User: A glutamate sits on a strand beside a patch of valines in my target, a single-stranded DNA-binding protein from Betaproteobacteria.

Target: MIVIEVEDKPVTEKPWQRDGRSGISRSQTAYAATYDTETGKLKRYPVETRIRLGQDQAPYAPGVYILSPTSIYVGEFDALAVSPKLIGFEDFMAMVAPVIQQQKKAG

Starting minibinder: SSEEERELEKEIRELLKKLEKLKKEYQEYRRELAKAEAEAAGGGGKKAAAYLEKNREIRRQILRRMGETIRRLSRALAQLAALRRRRRQQQ

This is the structural model for those sequences.
């Protein structure tokens, strides 16, 4: 899992046109605590990245997030692909809480 | 064993507490950064300029510690899941 900081900066909007269709690409500046691919250790410096927003998705509030497992999917040609989805610490804690509860057996 | 499961759950709880503490440290860093930026904009003193220069390092250290905590948490969760699956198969 990767930690991502969303900066307090405006959403970047870029208009696009293709084949008579048009729209607006929306993204936010963020910094990702990524790992060195050779050593497997956390990199010394966070790396700047862009977090693409869906057409109707509200921007993430500035703060610290975790990269959701749902960010990884199987794309074209059966290749693993990434579409970053961020979850807050509260949502992450809610995901983990059931995992650490002991299940009581009712005889 | 049941003791192994309890030890993993304890480790996970401690890591979650550490993560919550780091979140609080991040919030404090954001407050101090906002203060320093305001002082610098107002023609601020040497102290404000020094803090802004150090800002990148403080941010990196907090994010790095969060990343390490999350890495350990992910490993502990995977170990707990594997342990629980083995116990079900032995029933």

How do they meet?

Reply: Every structure and outcome here is a computational prediction, with no measurement behind it. That glutamate is the target's Glu5. The binder's two helices cover it, the nearby Val3 and Val64, and a target helix running from Phe89 to Lys104. Each variant is compared with the template, the best binder so far.

User: Judge R6V+L63A+I70V: does binding drop?

Reply: Yes, it is predicted to drop. In the binder's second helix, Leu63 lies against target Glu5, Pro46 and Val64, and Ile70 against Met1 and Ile66; first-helix Arg6 has no lasting contact. The variant cannot be placed reliably, so lost packing is only a possible cause.

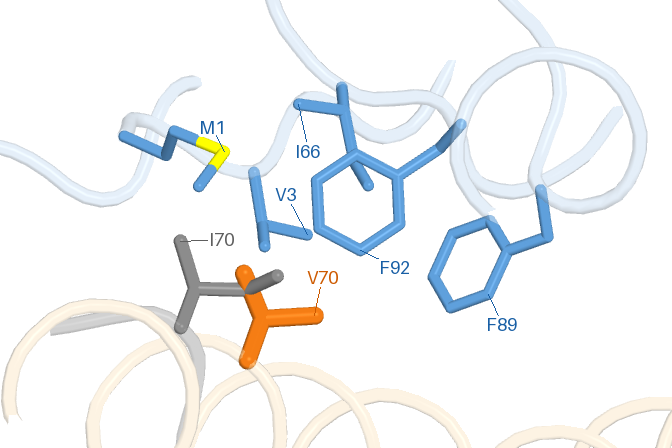
I70V near target Met1, Val3 and Ile66, with the old side chain gray, the new one orange and target residues blue. In every panel, a dashed line is a polar contact in that particular model; only those that persist from model to model count as bonds in the text.

User: Does R59M+L80W hurt or help?

Reply: It hurts predicted binding. In the second helix, Arg59 forms a salt bridge with target Glu5 and touches Tyr31, while Leu80 grazes Val99. No dependable complex emerges, and neither substitution can be singled out.

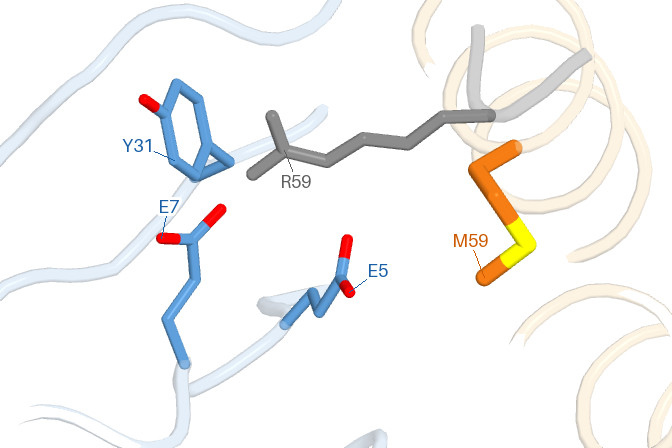
R59M near target Glu5 and Tyr31.

User: Is M66I+G67A favourable or unfavourable?

Reply: Favourable in the predictions, and it becomes the template. Binder Ile66 keeps methionine's contacts with target Val3, Val64 and Phe89. Where Gly67 only brushed the target, alanine rests on Val3 and Leu42. Its methyl may fill a gap and steady the second helix, though the pair shares the credit.

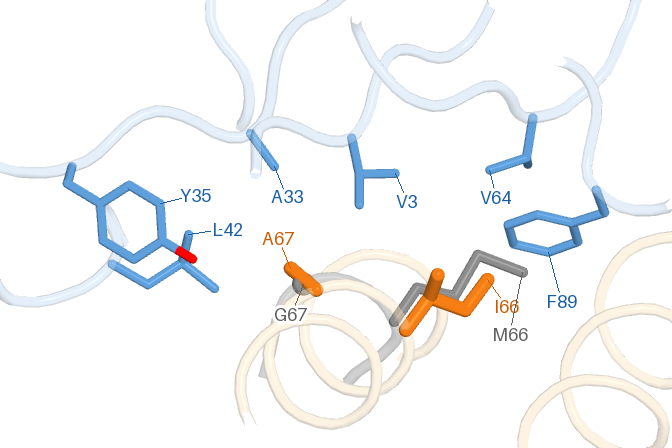
M66I+G67A among target Val3, Leu42, Val64 and Phe89.

User: How does R59P+R84W+R87E fare against the new template?

Reply: It fares far worse in the model, with no trustworthy placement. The replaced arginines pair with target Glu5 and hydrogen-bond to the Val99 backbone and Gln103, respectively. Proline may also disrupt the second helix, but the effects are inseparable.

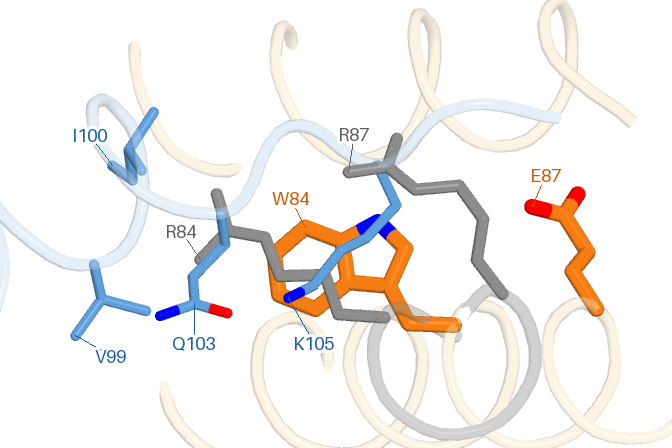
R84W+R87E near target Val99 and Gln103.

User: After L63A alone, does the binder attach better?

Reply: No, it is predicted to attach less well. Leucine packs against target Glu5 and Val64, whereas alanine scarcely reaches Glu5, and binder Ala67 loses target Leu42. A methyl seems too short to cover this strand surface.

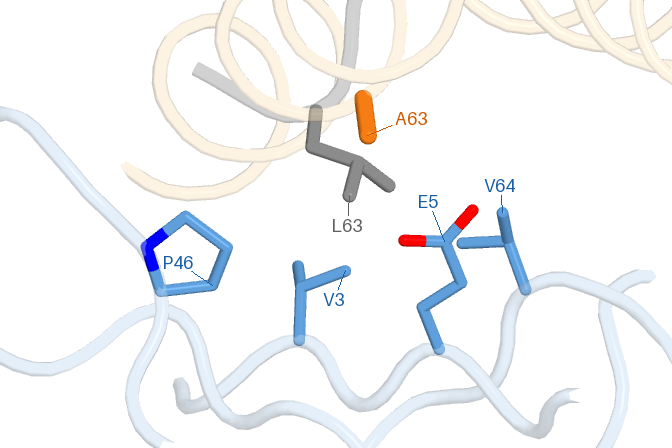
L63A near target Glu5, Pro46 and Val64.

User: With L19G+R64H+I70V, does binding drop?

Reply: No, predicted binding climbs sharply, making this the template. First-helix Gly19 largely gives up leucine's contact with target Met93. Binder His64 stays on target Leu42 without arginine's backbone hydrogen bond. Binder Val70 keeps target Met1, Val3 and Ile66 and adds Phe89, while binder Leu16 gains target Ala97. Smaller side chains may let the helices settle closer, but no single substitution is shown to be responsible.

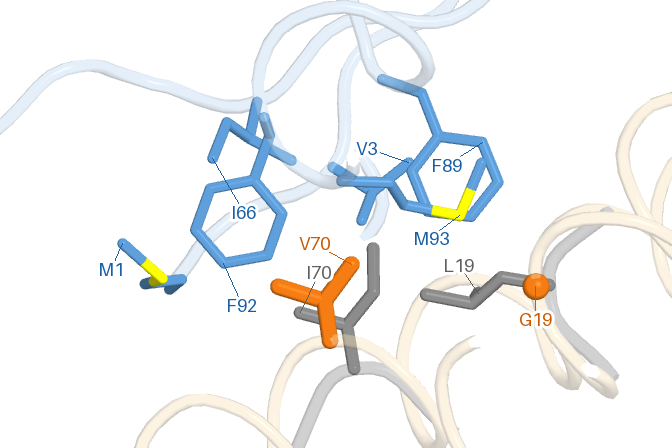
I70V+L19G near target Met1, Val3, Phe89 and Met93.

User: Does L16M+L63M hurt or help?

Reply: It hurts, by prediction. Binder Met16 retains leucine's contacts with target Met93, Val96 and Ala97. Binder Met63 loses target Pro46, however, and binder Ile66 and Val70 both lose Phe89. Flexible methionine may fit less snugly than branched leucine at either site.

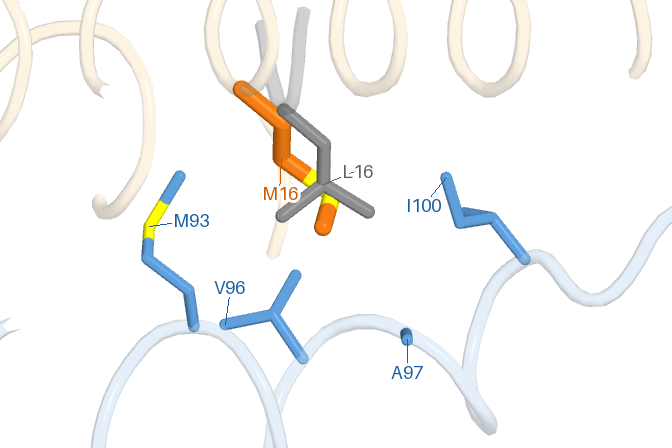
L16M near target Met93, Val96 and Ala97.

User: Is E9A favourable or unfavourable?

Reply: Neither; it looks neutral in the model, so the template stays. Alanine at this first-helix position touches target Ile100 as glutamate does, suggesting the charge adds little.

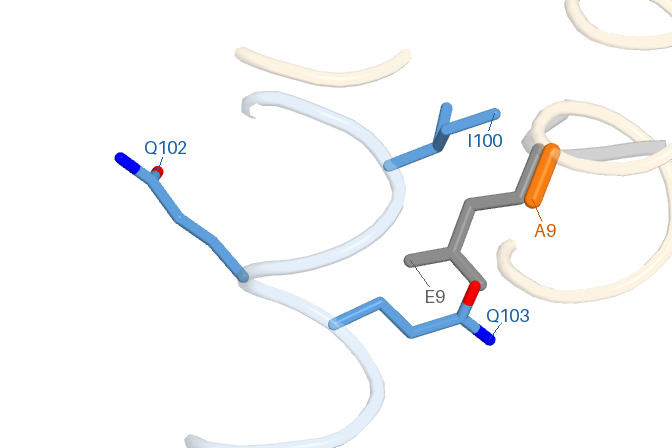
E9A near target Ile100 and Gln103.

User: How does R30P+L63Y fare?

Reply: Far worse, computationally. Binder Tyr63 gains hydrogen bonds to the target backbone at Val3, Tyr31 and Ala33, but loses Val64, and binder Arg60 leaves target Arg44 and Tyr45. Pro30 abandons arginine's light contacts around target Asp8. The ring may crowd the site, or proline may distort the first helix.

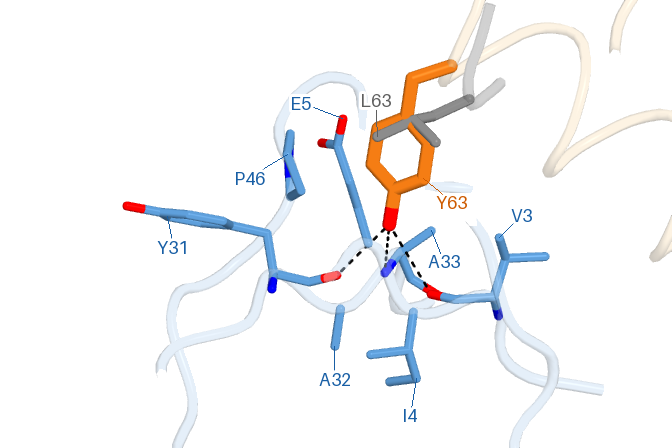
L63Y near target Val3, Glu5, Tyr31 and Ala33.

User: After R59G, does the binder attach better?

Reply: Yes, it is predicted to attach better, and this becomes the template. Glycine surrenders the salt bridge to target Glu5 and the packing on Tyr31, while binder Arg71 picks up target Tyr35. The contacts do not really explain the gain, but that salt bridge appears dispensable.

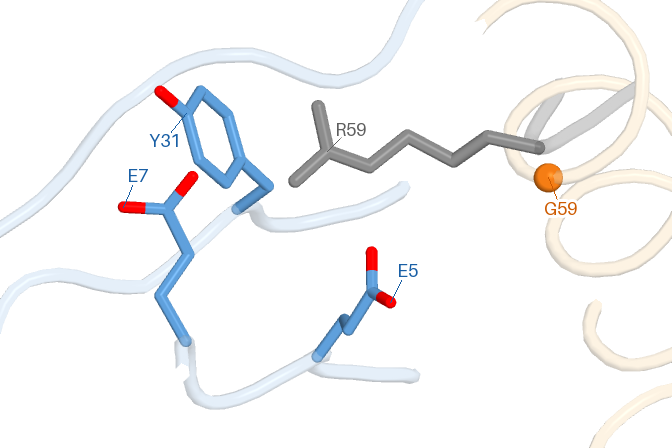
R59G near target Glu5 and Tyr31.

User: With Y51K+Q90A, does binding drop?

Reply: No, predicted binding holds steady, and the template stays. Neither second-helix position touches the target consistently, before or after. Contacts elsewhere with target Phe92 and Gln103 lapse without evident cost.

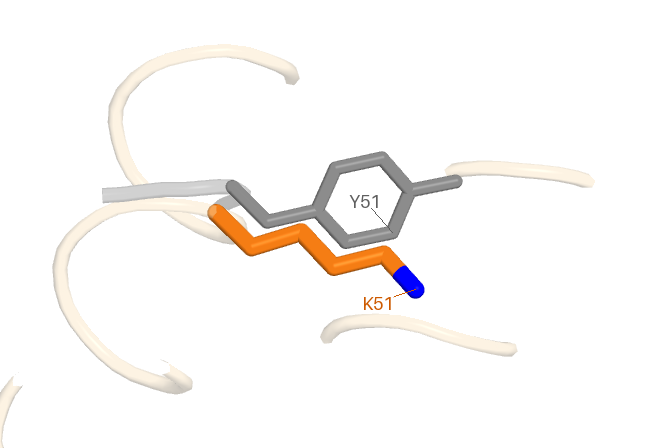
Y51K, with no target residue near enough to draw.

User: Does R30H hurt or help?

Reply: It hurts in the predictions. In this template, first-helix Arg30 forms a salt bridge with target Asp8. Histidine, shorter and mostly uncharged, merely grazes target Pro62, so the missing charge pair is a likely cause.

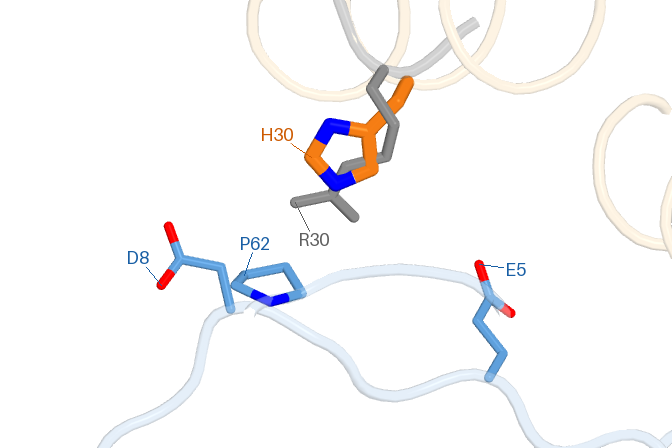
R30H near target Asp8 and Pro62.

User: Is Y26L+E57D+L73T favourable or unfavourable?

Reply: Strongly unfavourable, as modelled. First-helix Tyr26 hydrogen-bonds to target Glu5 and covers Gly63 and Val64; leucine keeps only packing on Glu5, and the Arg30 salt bridge disappears. Binder Asp57 loses a faint touch on target Tyr45, while Thr73 still meets target Phe92. Losing the ring may matter, though it is not isolated.

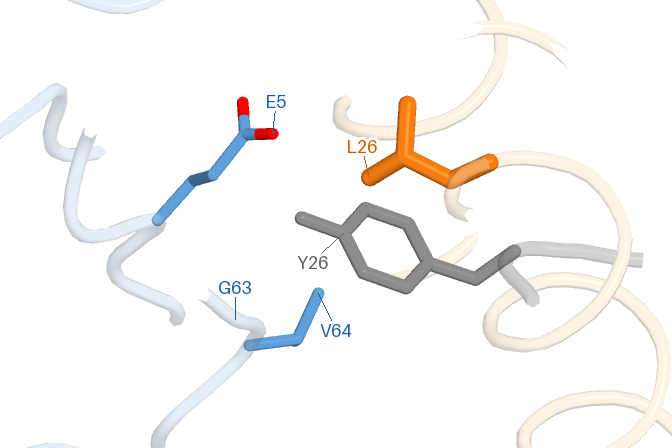
Y26L near target Glu5, Gly63 and Val64.

User: How does E7R+Y26W+E68Q fare?

Reply: About equally in the predictions, leaving the template unchanged. Binder Trp26 packs against target Glu5 and Val64 without the hydrogen bond, so aromatic coverage may suffice. Binder position 7 stays clear of the target, and Gln68 loosens glutamate's contact with target Leu42.

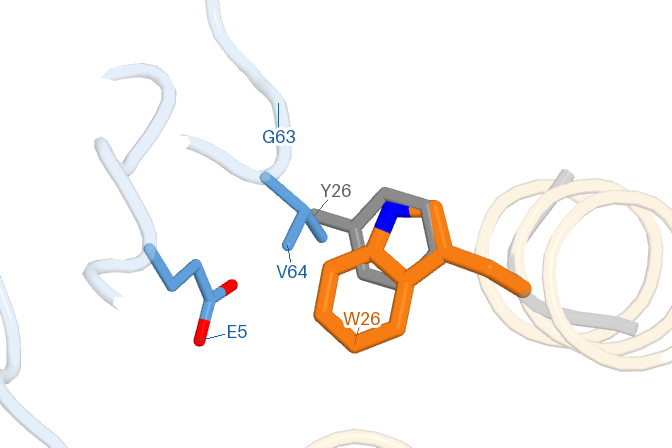
Y26W near target Glu5, Gly63 and Val64.

User: After Y26W+S74E, does the binder attach better?

Reply: No, it is expected to attach about as before, and neither substitution is kept. Tryptophan again covers target Glu5 and Val64. Second-helix Glu74 adds a backbone hydrogen bond to serine's contact with target Met1, with no net benefit for the pair.

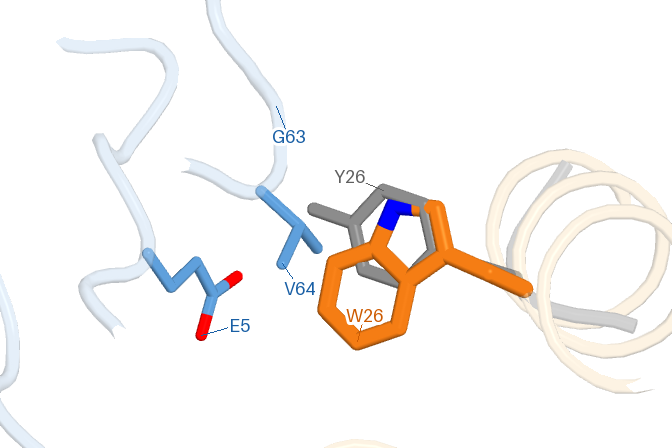
Y26W beside target Glu5 and Val64.

User: With L63A on the present template, does binding drop?

Reply: Yes, the modelled binding drops. Alanine keeps target Glu5 but loses Pro46 and Val64, again suggesting that leucine's nonpolar reach matters.

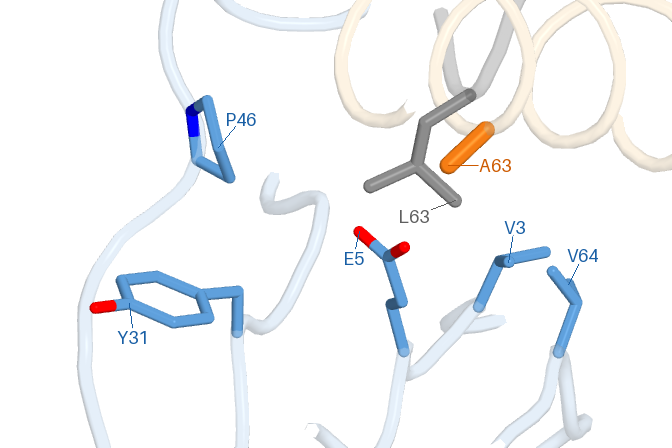
L63A near target Glu5, Pro46 and Val64.

User: Does A67P hurt or help?

Reply: It hurts predicted binding badly. Proline still touches target Val3 and Leu42, but binder Leu63 loses target Pro46, Tyr26 loses Gly63, and Arg30 switches from Asp8 to Glu5. Unable to donate a backbone hydrogen bond, proline probably bends the second helix and shifts the interface.

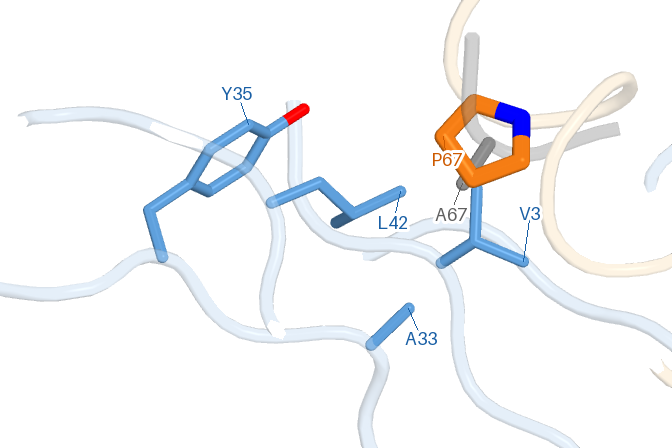
A67P near target Val3 and Leu42.

User: Is A40L+L63A favourable or unfavourable?

Reply: Unfavourable, by prediction. First-helix position 40 stays off the target with either side chain, while binder Ala63 only skims target Val3 and Glu5. Since L63A alone also does worse, it probably accounts for this.

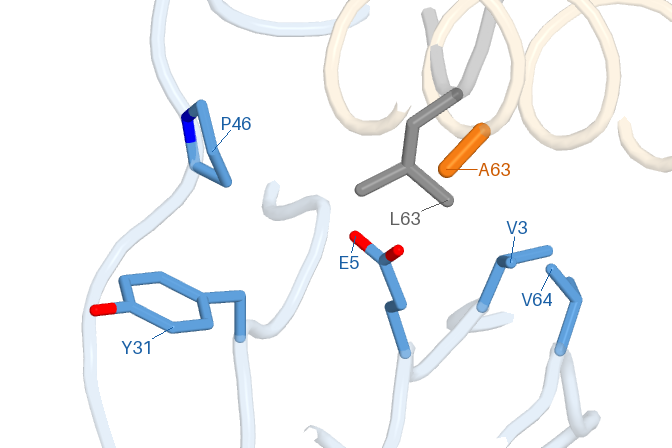
L63A near target Val3, Glu5, Pro46 and Val64.

User: How does R71A fare?

Reply: About equally in the model, so the template stays. Second-helix Arg71 rests on target Tyr35, which alanine hardly reaches, suggesting that this contact contributes little.

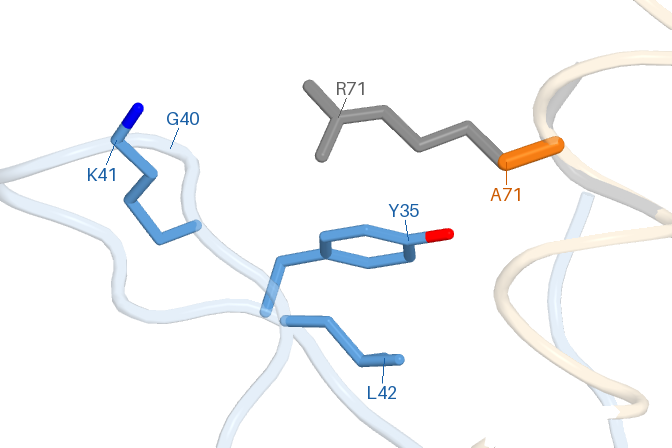
R71A near target Tyr35 and Leu42.

User: Which design is best overall?

Reply: The one carrying L19G+R59G+R64H+M66I+G67A+I70V. It is predicted to bind far better than the start, with a confidently modelled interface.

Final binder: SSEEERELEKEIRELLKKGEKLKKEYQEYRRELAKAEAEAAGGGGKKAAAYLEKNREIGRQILHRIAETVRRLSRALAQLAALRRRRRQQQ

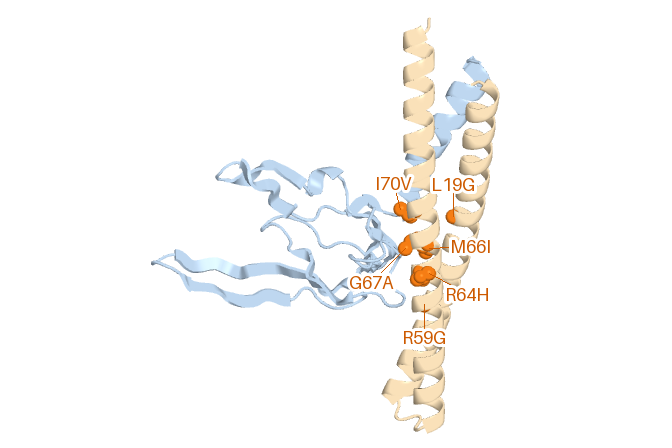
The whole final complex, with the target pale blue, the binder pale orange and side chains that differ from the start as orange spheres.

User: What does this target want from a binder?

Reply: The predictions favour close nonpolar packing from intact helices. Binder position 63 prefers leucine, reaching target Glu5, Pro46 and Val64. Compact Ile66, Ala67 and Val70 suit the patch around target Val3, Leu42 and Phe89, although they, like Gly19 and His64, arrive only in combinations. Binder Leu16, Leu73 and Leu77 line the target helix at Phe92, Met93, Val96 and Val99.

Around target Glu5, the predictions favour an aromatic residue at binder position 26, tyrosine or tryptophan, with arginine at 30 to reach target Asp8 and glycine over arginine at 59. Positions 9 and 71 tolerate alanine. They argue against shrinking Leu63, replacing Arg30 with histidine, putting proline in the contacting helices, or assuming that an extra hydrogen bond or salt bridge means a better design.